Substitutions in a minibinder against a DUF3907 family protein

The target is a DUF3907 family protein from Scopulibacillus, possibly one domain of a longer sequence.

Target sequence: MDTPHDKRVDGVKRILQHVSSVLENYLEETTVSMLIEEKNDVEKKDYQAVLSSIRRLSVHVEDSIDLCDRLSRSAYLSEAAKNKAFKKLYVHCVEAFYNPKNDAWKENSRASYSNKMGIEFNRPVGGSLIELMKTISPDFDKLREELEIYEHQF
Starting binder sequence: SDFIERMLDIVKVFLFIFSDDDDEAKRKYEKVYKKAIKNKITNVKDLIKLVVEELGLSEEDGRELVRFVASDDGDGEIDAEALLAFLKDFFSQ

The two are predicted to dock like this:
């Protein structure tokens, strides 16, 4: 039997799996040296910080996929526990994307002027990072639509 | 055993959900994992007791842990009602 939570878990997991694949492929293929060659007026340490933040986001996404798998198997969990798990998904993925702790980038409140990227880098980085964020931003926008109702459950 | 390793993975997810801080959740899990290995824990009741005692869980948090662990029981090996009764007795001291 499908409940509202079951449908939401399935939808959220599908989005997260796509994001995880995109992030892992980018991290596998991209080095700091390649970013410097693309645009050399950003310091090595700034590129290192951005890639570190992308790796952290990838871990958050993978942890959230694991949580979705647990929720899909969870016939015995209380409704309060399920709601708290959805709140955790929101904070761990959606807030982590738009407001990373190390401030490598920030939410772009004027996303329509920046080609729908959803975030703004703190340095004028090259095109491969911009294309990465353009690729995953729609996924995070949809995740926010699915999960923002849990933000205020405390 | 493979069963206990699976139960420890479930405890990891529980701590992730119910901790406000991800680093705290990781430290709590590492503490429990190391103690479970050291004490040679082989059954779910001893694991639940270890987690409750080591992390100082309230009775209500302990009951949520039992429900979370029992929800992953595809093999039917976990008697959630017996574990809840155990916790009730444990906290009645």
């Amino acid at each position: 039997m499908d409940t509202p939570h079951d449908k939401r878990v399935d939808g959220v997991k599908r989005i997260l799996q796509h994001v995880s694949s995109v992030l892992e492929n980018y991290l596998e293929e991209t080095t700091v040296s390649m970013l410097i060659e693309e645009k050399n007026d950003v310091e090595k340490k700034d590129y290192q910080a951005v890639l570190s933040s992308i790796r952290r986001l990838s871990v958050h996404v993978e942890d959230s996929i694991d949580l979705c798998d647990r929720l899909s198997r969870s016939a015995y969990l209380s409704e309060a526990a399920k709601n708290k798990a959805f709140k955790k998904l929101y904070v761990h993925c959606v807030e982590a994307f738009y407001n990373p702790k190390n401030d490598a980038w920030k939410e772009n409140s004027r996303a329509s002027y920046s080609n729908k990227m959803g975030i703004e880098f703190n340095r004028p980085v090259g095109g491969s990072l911009i294309e990465l964020m353009k690729t995953i931003s729609p996924d995070f926008d949809k995740l926010r639509e699915e999960l923002e109702i849990y933000e205020h459950q405390f | 055993s493979d069963f206990i390793e699976r139960m420890l993975d479930i405890v990891k997810v529980f701590l992730f959900i119910f901790s406000d801080d991800d680093d705290e959740a990781k430290r709590k899990y590492e503490k429990v994992y190391k103690k479970a290995i050291k004490n040679k824990i082989t059954n779910v009741k001893d694991l639940i007791k270890l987690v409750v005692e080591e992390l100082g869980l309230s009775e209500e948090d302990g009951r949520e842990l039992v429900r979370f662990v029992a929800s992953d029981d595809g093999d039917g090996e976990i008697d959630a009602e017996a574990l809840l009764a155990f916790l009730k007795d444990f906290f009645s001291q």

Structures and effects here are all computed, not measured: each effect comes from comparing the interface scores a structure prediction model gives to two designs.

1. The first variant carries Phe16His + Arg67Lys, and it is predicted to bind worse than the starting design, which stays as the template. In the template, Phe16 on the binder's first helix lies against the target's Leu67, Lys88 and His92, and its backbone hydrogen-bonds to Lys88. Arg67, on helix 4, rests on the target's Tyr76. The model finds no dependable placement for the variant, so its new contacts can't be read. Histidine is more polar than phenylalanine and may suit Leu67 less well, but the two substitutions aren't separated.

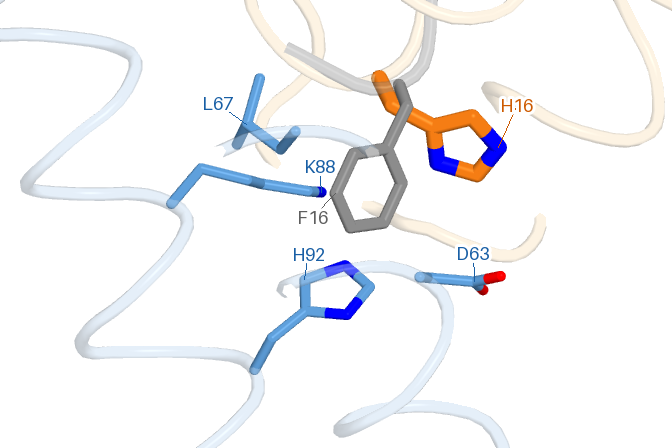
Close-up of Phe16His, with the old side chain in gray, the new one in orange and the target's Asp63, Leu67, Lys88 and His92 in blue. Here and below, any dashes link polar atoms that lie close in one sampled model; the text goes by what most predictions agree on, which may be fewer bonds.

2. Next comes a single substitution, Ala70Asp. The calculation disfavors it, and the template is unchanged. Ala70 sits in a loop after helix 4, where its small side chain touches the target's Tyr76. The variant has no reliable modelled pose, so we can't see where the aspartate goes. A likely reason for the loss is that a larger, charged group replaces a small nonpolar one beside an aromatic ring.

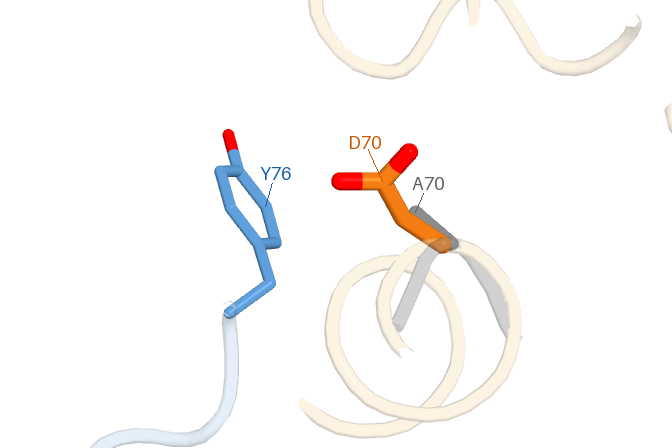
Close-up of Ala70Asp, laid onto the earlier design's pose, with the target's Tyr76.

3. This variant joins Phe18Trp + Glu64Arg. It is predicted to be harmful, so we keep the same template. Phe18, near the end of helix 1, packs against the target's Ala81 and Lys84; Glu64, on helix 4, hydrogen-bonds to the target's Ser78. Again the model doesn't commit to a binding pose. Glu64Arg reverses a charge not far from Lys84, which could plausibly hurt, yet the bulkier tryptophan could be at fault instead. The pair can't tell us which.

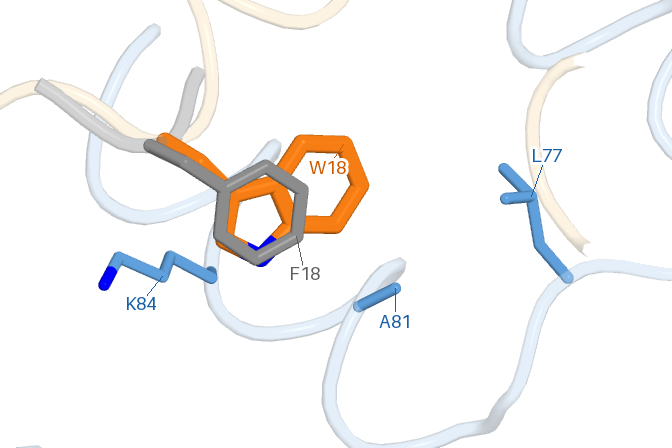
Close-up of Phe18Trp, laid onto the earlier design's pose, with the target's Leu77, Ala81 and Lys84.

4. Now take Glu64Ile + Ser71Leu. The variant is predicted to bind worse, and the template stays. Glu64 is the hydrogen-bonding partner of the target's Ser78, while Ser71, in the loop after helix 4, lies against Ser74 and Tyr76 of the target. No trustworthy pose emerges for the new side chains. Isoleucine's side chain can't form a hydrogen bond, so losing the one to Ser78 may contribute, but the leucine changes at the same time.

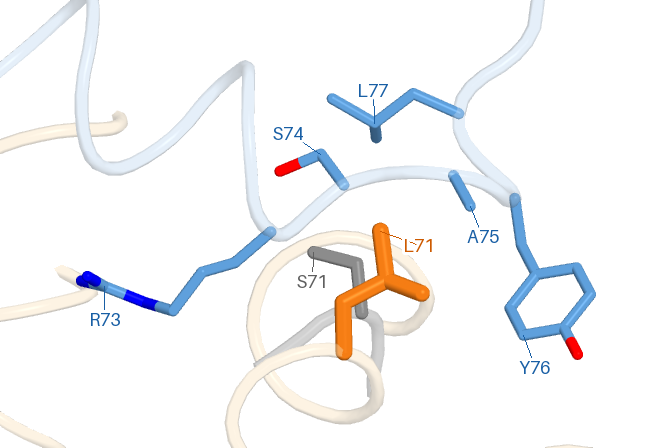
Close-up of Ser71Leu, with the target's Arg73, Ser74, Ala75, Tyr76 and Leu77.

5. Val13Gln is tested alone. The calculation disfavors this substitution, and it isn't carried forward. Val13 sits mid-helix on helix 1 and packs on the target's Arg70. The glutamine variant yields no pose we can rely on, so the replacement contact is unknown. Because nothing else changes, the loss belongs to this position. The probable cause is the exchange of a nonpolar side chain for a polar one where the template makes a packing contact.

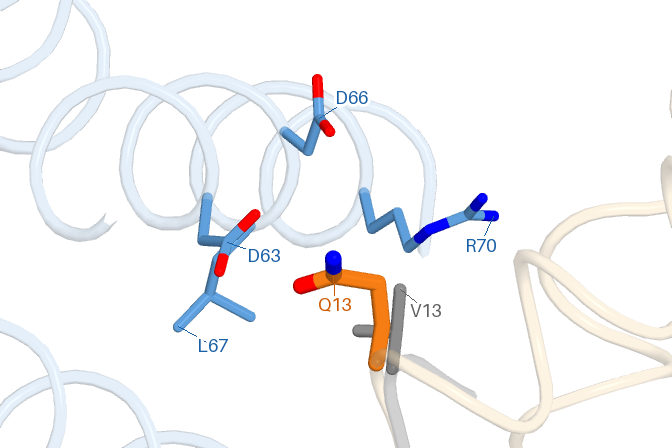
Close-up of Val13Gln, with the target's Asp63, Asp66, Leu67 and Arg70.

6. Here the substitutions are Asp21Ala + Glu64Ile. Together they are predicted to be harmful, and the template holds. Asp21 lies in the loop between helices 1 and 2 and has no steady contact with the target. Glu64 does have one, its hydrogen bond to the target's Ser78. The variant's pose is too uncertain to interpret. The known contacts point toward position 64, where isoleucine can't replace that hydrogen bond, but this is suspicion, not proof.

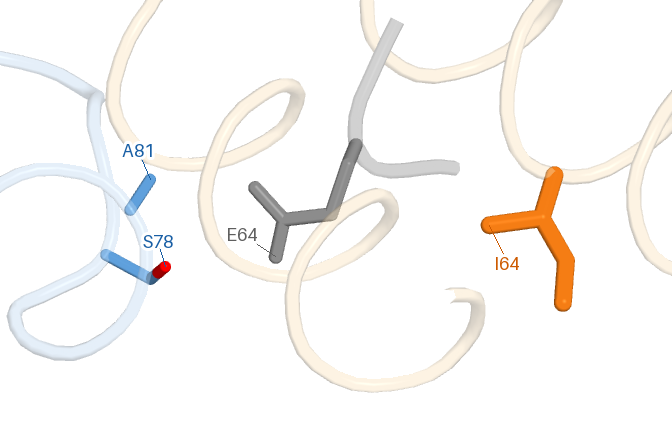
Close-up of Glu64Ile, laid onto the earlier design's pose, with the target's Ser78 and Ala81.

7. Consider Arg67Val + Ser71Gln. This variant, too, is predicted to bind worse, and we return to the template. Both original residues touch the target's Tyr76, Arg67 from helix 4 and Ser71 from the following loop; Ser71 also meets Ser74. The model offers no firm placement afterward. Valine is much shorter than arginine and glutamine is larger than serine, so the fit around Tyr76 may suffer from either change. We can't divide the blame.

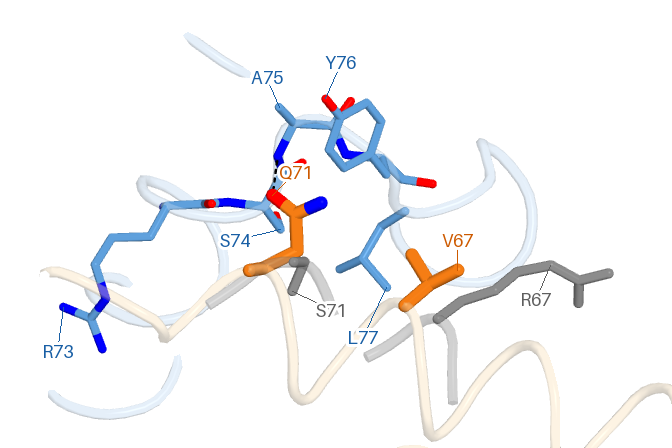
Close-up of Ser71Gln and Arg67Val, with the target's Arg73, Ser74, Ala75, Tyr76 and Leu77.

8. Phe16Gln + Phe18Tyr alters two aromatic positions on helix 1. The calculation disfavors the combination, leaving the template in place. Phe16 covers the target's Leu67, Lys88 and His92, and Phe18 covers Ala81 and Lys84. With no settled pose, the new contacts stay hidden. Glutamine gives up the aromatic ring at position 16, which may weaken packing on Leu67. Tyrosine keeps a ring at position 18, though its added hydroxyl could also matter.

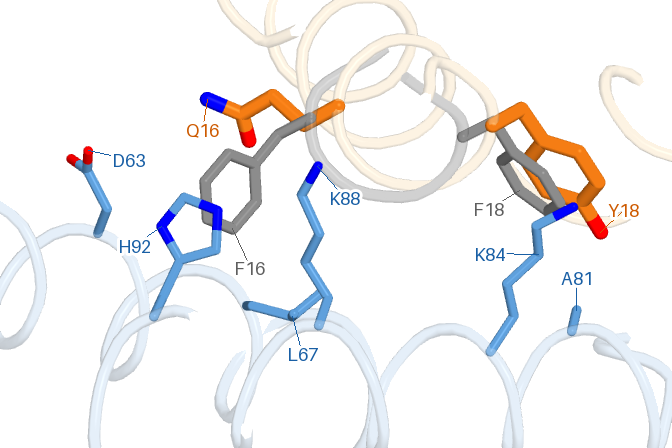
Close-up of Phe16Gln and Phe18Tyr, with the target's Asp63, Leu67, Ala81, Lys84, Lys88 and His92.

9. The next pair is Phe18Gln + Ser71Leu. It is predicted to be harmful, and the template remains as it was. Phe18 starts out packed on the target's Ala81 and Lys84, and Ser71 on Ser74 and Tyr76. Neither replacement has a pose worth reading. Glutamine is polar but uncharged: it lacks phenylalanine's ring and can't form a salt bridge with Lys84. That may explain part of the loss, with leucine's share unknown.

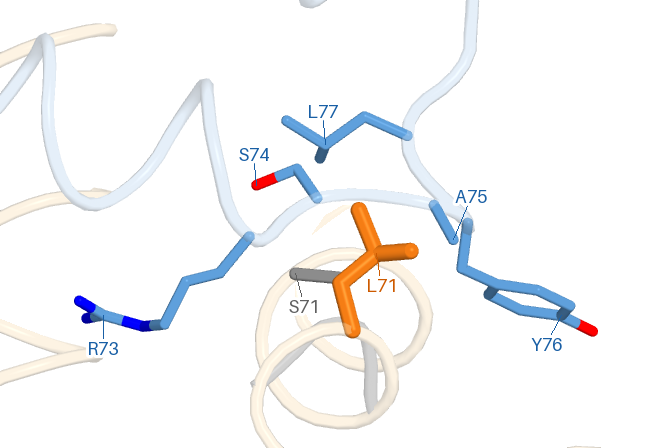
Close-up of Ser71Leu, laid onto the earlier design's pose, with the target's Arg73, Ser74, Ala75, Tyr76 and Leu77.

10. Val13Ile + Phe18Glu returns to two positions we have met. This variant is predicted to bind far better, and it becomes the new template. The binder shifts on the target. Ile13 now packs on Leu67, Arg70, Leu71 and Leu77, where Val13 met only Arg70. Glu18 has no steady contact. Elsewhere, the binder's Asp9 gains a salt bridge with Arg73 and Ile10 reaches Leu77, while Asp22 loses its salt bridge with Lys88. The larger nonpolar side chain at 13 probably helps, but the glutamate arrives with it and may help the shift.

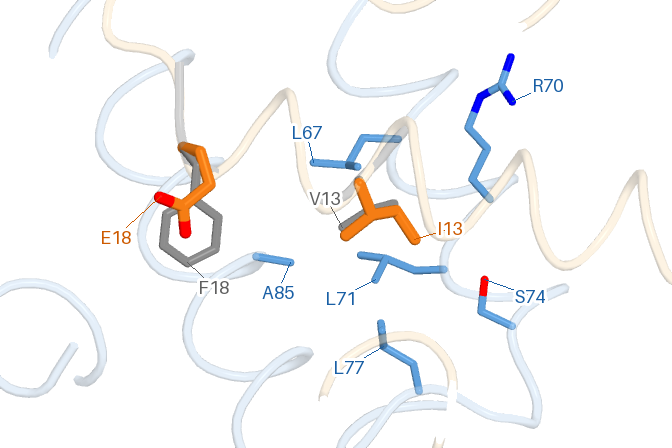
Close-up of Val13Ile and Phe18Glu, with the old binder laid onto the new pose and the target's Leu67, Arg70, Leu71, Ser74, Leu77 and Ala85.

11. Working from that new template, we make one substitution, Ile17Val. The calculation favors it, so valine is carried forward. Residue 17, on helix 1, packs on the target's Lys84 and Ala85 both before and after. The differences lie nearby: the binder's Asp22 recovers its salt bridge with Lys88 and gives up a hydrogen bond to His60, and Phe68 now also packs on Lys84. Perhaps the slightly smaller side chain lets its neighbors settle better. Its own contacts don't explain the gain.

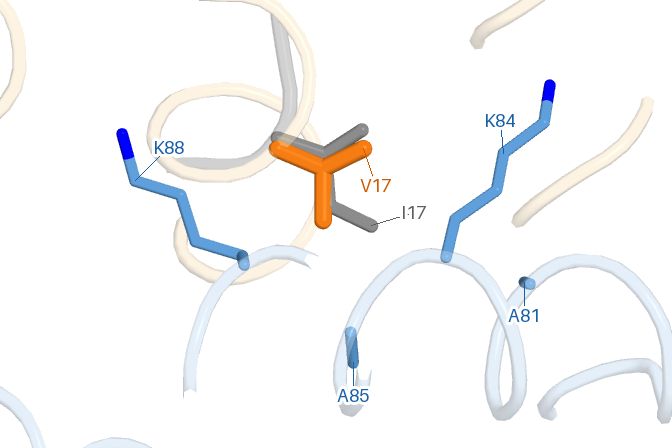
Close-up of Ile17Val, with the target's Ala81, Lys84, Ala85 and Lys88.

12. Lys12Tyr + Phe68Tyr comes next. The pair is predicted to be helpful, and this variant is now the template. Lys12, on helix 1, forms a salt bridge with the target's Asp66 but sits close to the like-charged Arg70. Tyr12 hydrogen-bonds to Asp66 and still packs on Arg70, without the repulsion, which may be the advantage. On helix 4, Tyr68 keeps the contacts of Phe68 with Leu77, Ala81 and Lys84, and a backbone-to-backbone hydrogen bond with Ser78 appears. Glu18 also gains a salt bridge with Lys84. The two tyrosines can't be credited separately.

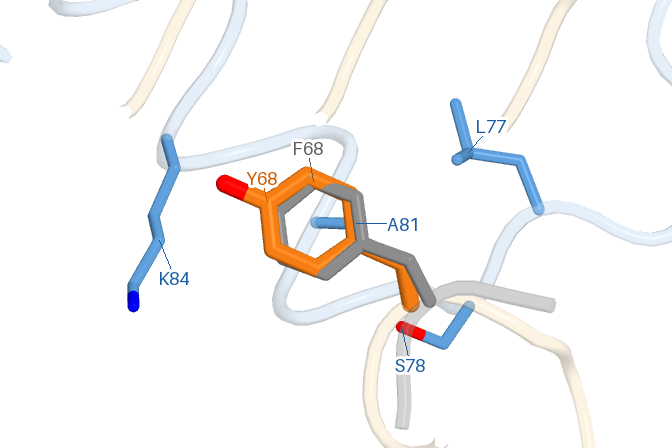
Close-up of Phe68Tyr, with the target's Leu77, Ser78, Ala81 and Lys84.

13. Arg6Gln + Asp73Lys makes essentially no difference in the calculation, so the template isn't replaced. Arg6, near the start of helix 1, packs on the target's Arg73 despite their like charges. Gln6 instead packs on Tyr76, and its side chain hydrogen-bonds to the backbone of Ala75. In the loop after helix 4, Asp73 has no steady contact, whereas Lys73 comes near the target's Lys82, another positive charge. One plausible reading is that small gains and losses cancel.

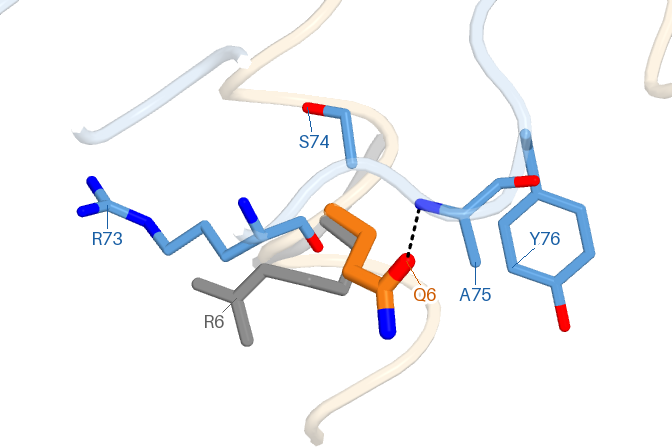
Close-up of Arg6Gln, with the target's Arg73, Ser74, Ala75 and Tyr76.

14. Arg6Gln now appears by itself. It is predicted to be harmless, neither better nor worse in any clear way, and the template stays. The glutamine again exchanges Arg73 for Tyr76 and the backbone of Ala75. Meanwhile, the binder's Tyr29, on helix 2, loses its packing on Arg70. Relief from like charge at position 6 may be offset by that loss. At this position, the model seems to tolerate either side chain.

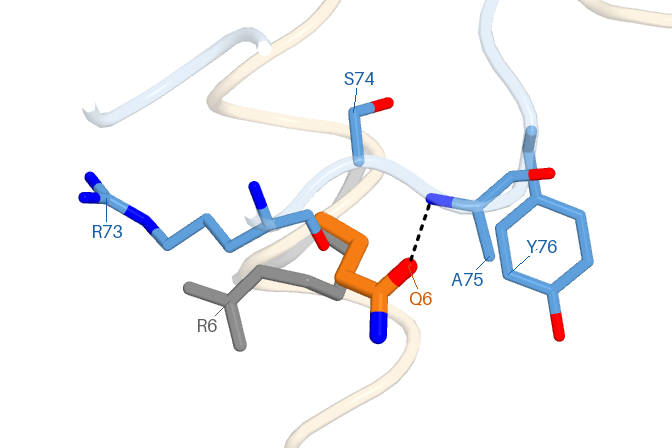
Close-up of Arg6Gln, with the target's Arg73, Ser74, Ala75 and Tyr76.

15. With Gly74Leu + Ile78Phe, we move to the binder's tail. The calculation sees no real change, and the template is kept. Gly74 has no steady contact, while Ile78 packs on the target's Tyr76. In the variant the roles swap: Leu74 packs on Tyr76 and Phe78 loses steady contact. Ala70 also comes to rest on the target's Ser78. One nonpolar contact with Tyr76 seems to stand in for another, which would fit the even result.

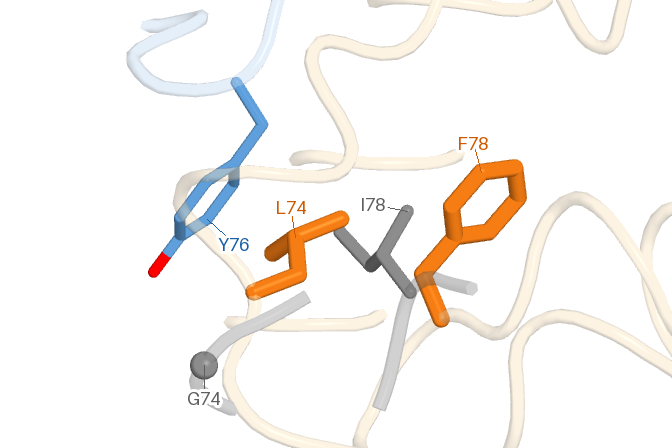
Close-up of Gly74Leu and Ile78Phe, with the old binder laid onto the new pose and the target's Tyr76.

16. Ser19Asp + Lys26Arg is predicted to bind far worse, and it is set aside. Ser19, in the loop after helix 1, uses its backbone to hydrogen-bond to the target's Lys88. Asp19 loses that bond and makes only a faint contact with Lys101. On helix 2, Arg26 preserves the salt bridge of Lys26 with Asp63. The whole pose shifts, and Phe3 and Arg6 lose their packing on Tyr76 and Arg73. The trouble may begin at position 19, but the arginine isn't cleared by a test of its own.

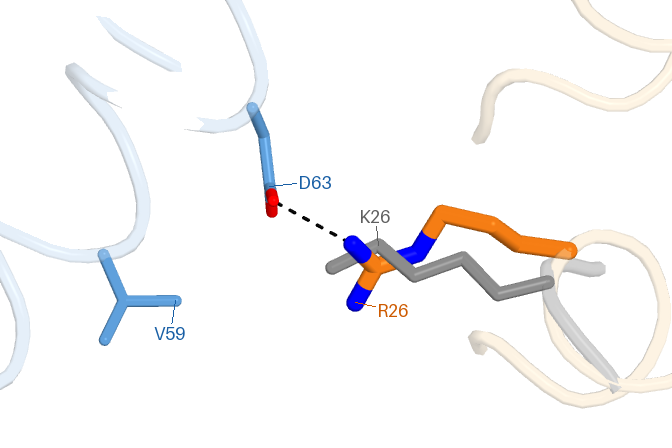
Close-up of Lys26Arg, with the target's Val59 and Asp63.

17. Ser19Thr + Tyr68Ile is strongly disfavored by the calculation, and the template stands. Thr19 also loses the backbone hydrogen bond to Lys88, keeping only marginal contact with that residue. Ile68 still packs on the target's Leu77 and Ala81, but no longer on Lys84, and the backbone bond with Ser78 is gone. Arg67 loses its own backbone bond to Ser78 and moves near Lys84, a like charge. Isoleucine's lack of an aromatic ring may matter, though both positions lose contacts here.

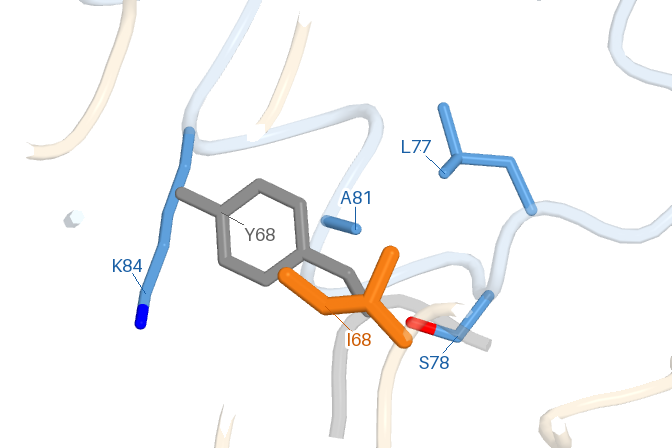
Close-up of Tyr68Ile, with the target's Leu77, Ser78, Ala81 and Lys84.

The overall best is therefore the variant from trial 12, which carries Lys12Tyr, Val13Ile, Ile17Val, Phe18Glu and Phe68Tyr relative to the start. It is predicted to bind far better than the starting design.

Final binder sequence: SDFIERMLDIVYIFLFVESDDDDEAKRKYEKVYKKAIKNKITNVKDLIKLVVEELGLSEEDGRELVRYVASDDGDGEIDAEALLAFLKDFFSQ

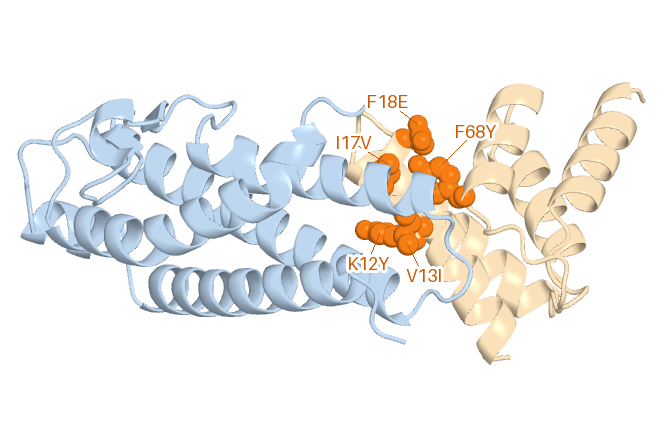
The whole final complex, with the target in pale blue, the binder in pale orange and the side chains that differ from the start shown as orange spheres.

So what does this target want from a binder? The predictions favor a first helix with a nonpolar core. Position 13 wants a branched nonpolar side chain against Leu67, Arg70 and Leu77: glutamine fails there alone, while isoleucine succeeds alongside Glu18. Position 17 favors valine over isoleucine. Phenylalanine is the safest choice at 16, since histidine and glutamine both lose, though each has a partner.

Around that core, the target offers many positive charges. The model places Asp9 with Arg70 and Arg73, Glu18 and Glu64 with Lys84, and Asp22 with Lys88. Glutamate is the only replacement at 18 found in a favored variant, but no test isolates it. Lys26 answers the target's acidic Asp63. Tyrosines at 12 and 68 are favored as a pair, combining ring contacts with polar ones.

The advice on what to avoid varies in certainty. Keep position 70 small and uncharged, because aspartate is disfavored there alone. Leave Ser19 in place: both replacements lose the backbone bond to Lys88 in strongly disfavored variants, although each has a partner. Be wary of replacing Glu64, Arg67 or Ser71, whose changes appear only in losing pairs. Position 6 is more forgiving, accepting arginine or glutamine about equally.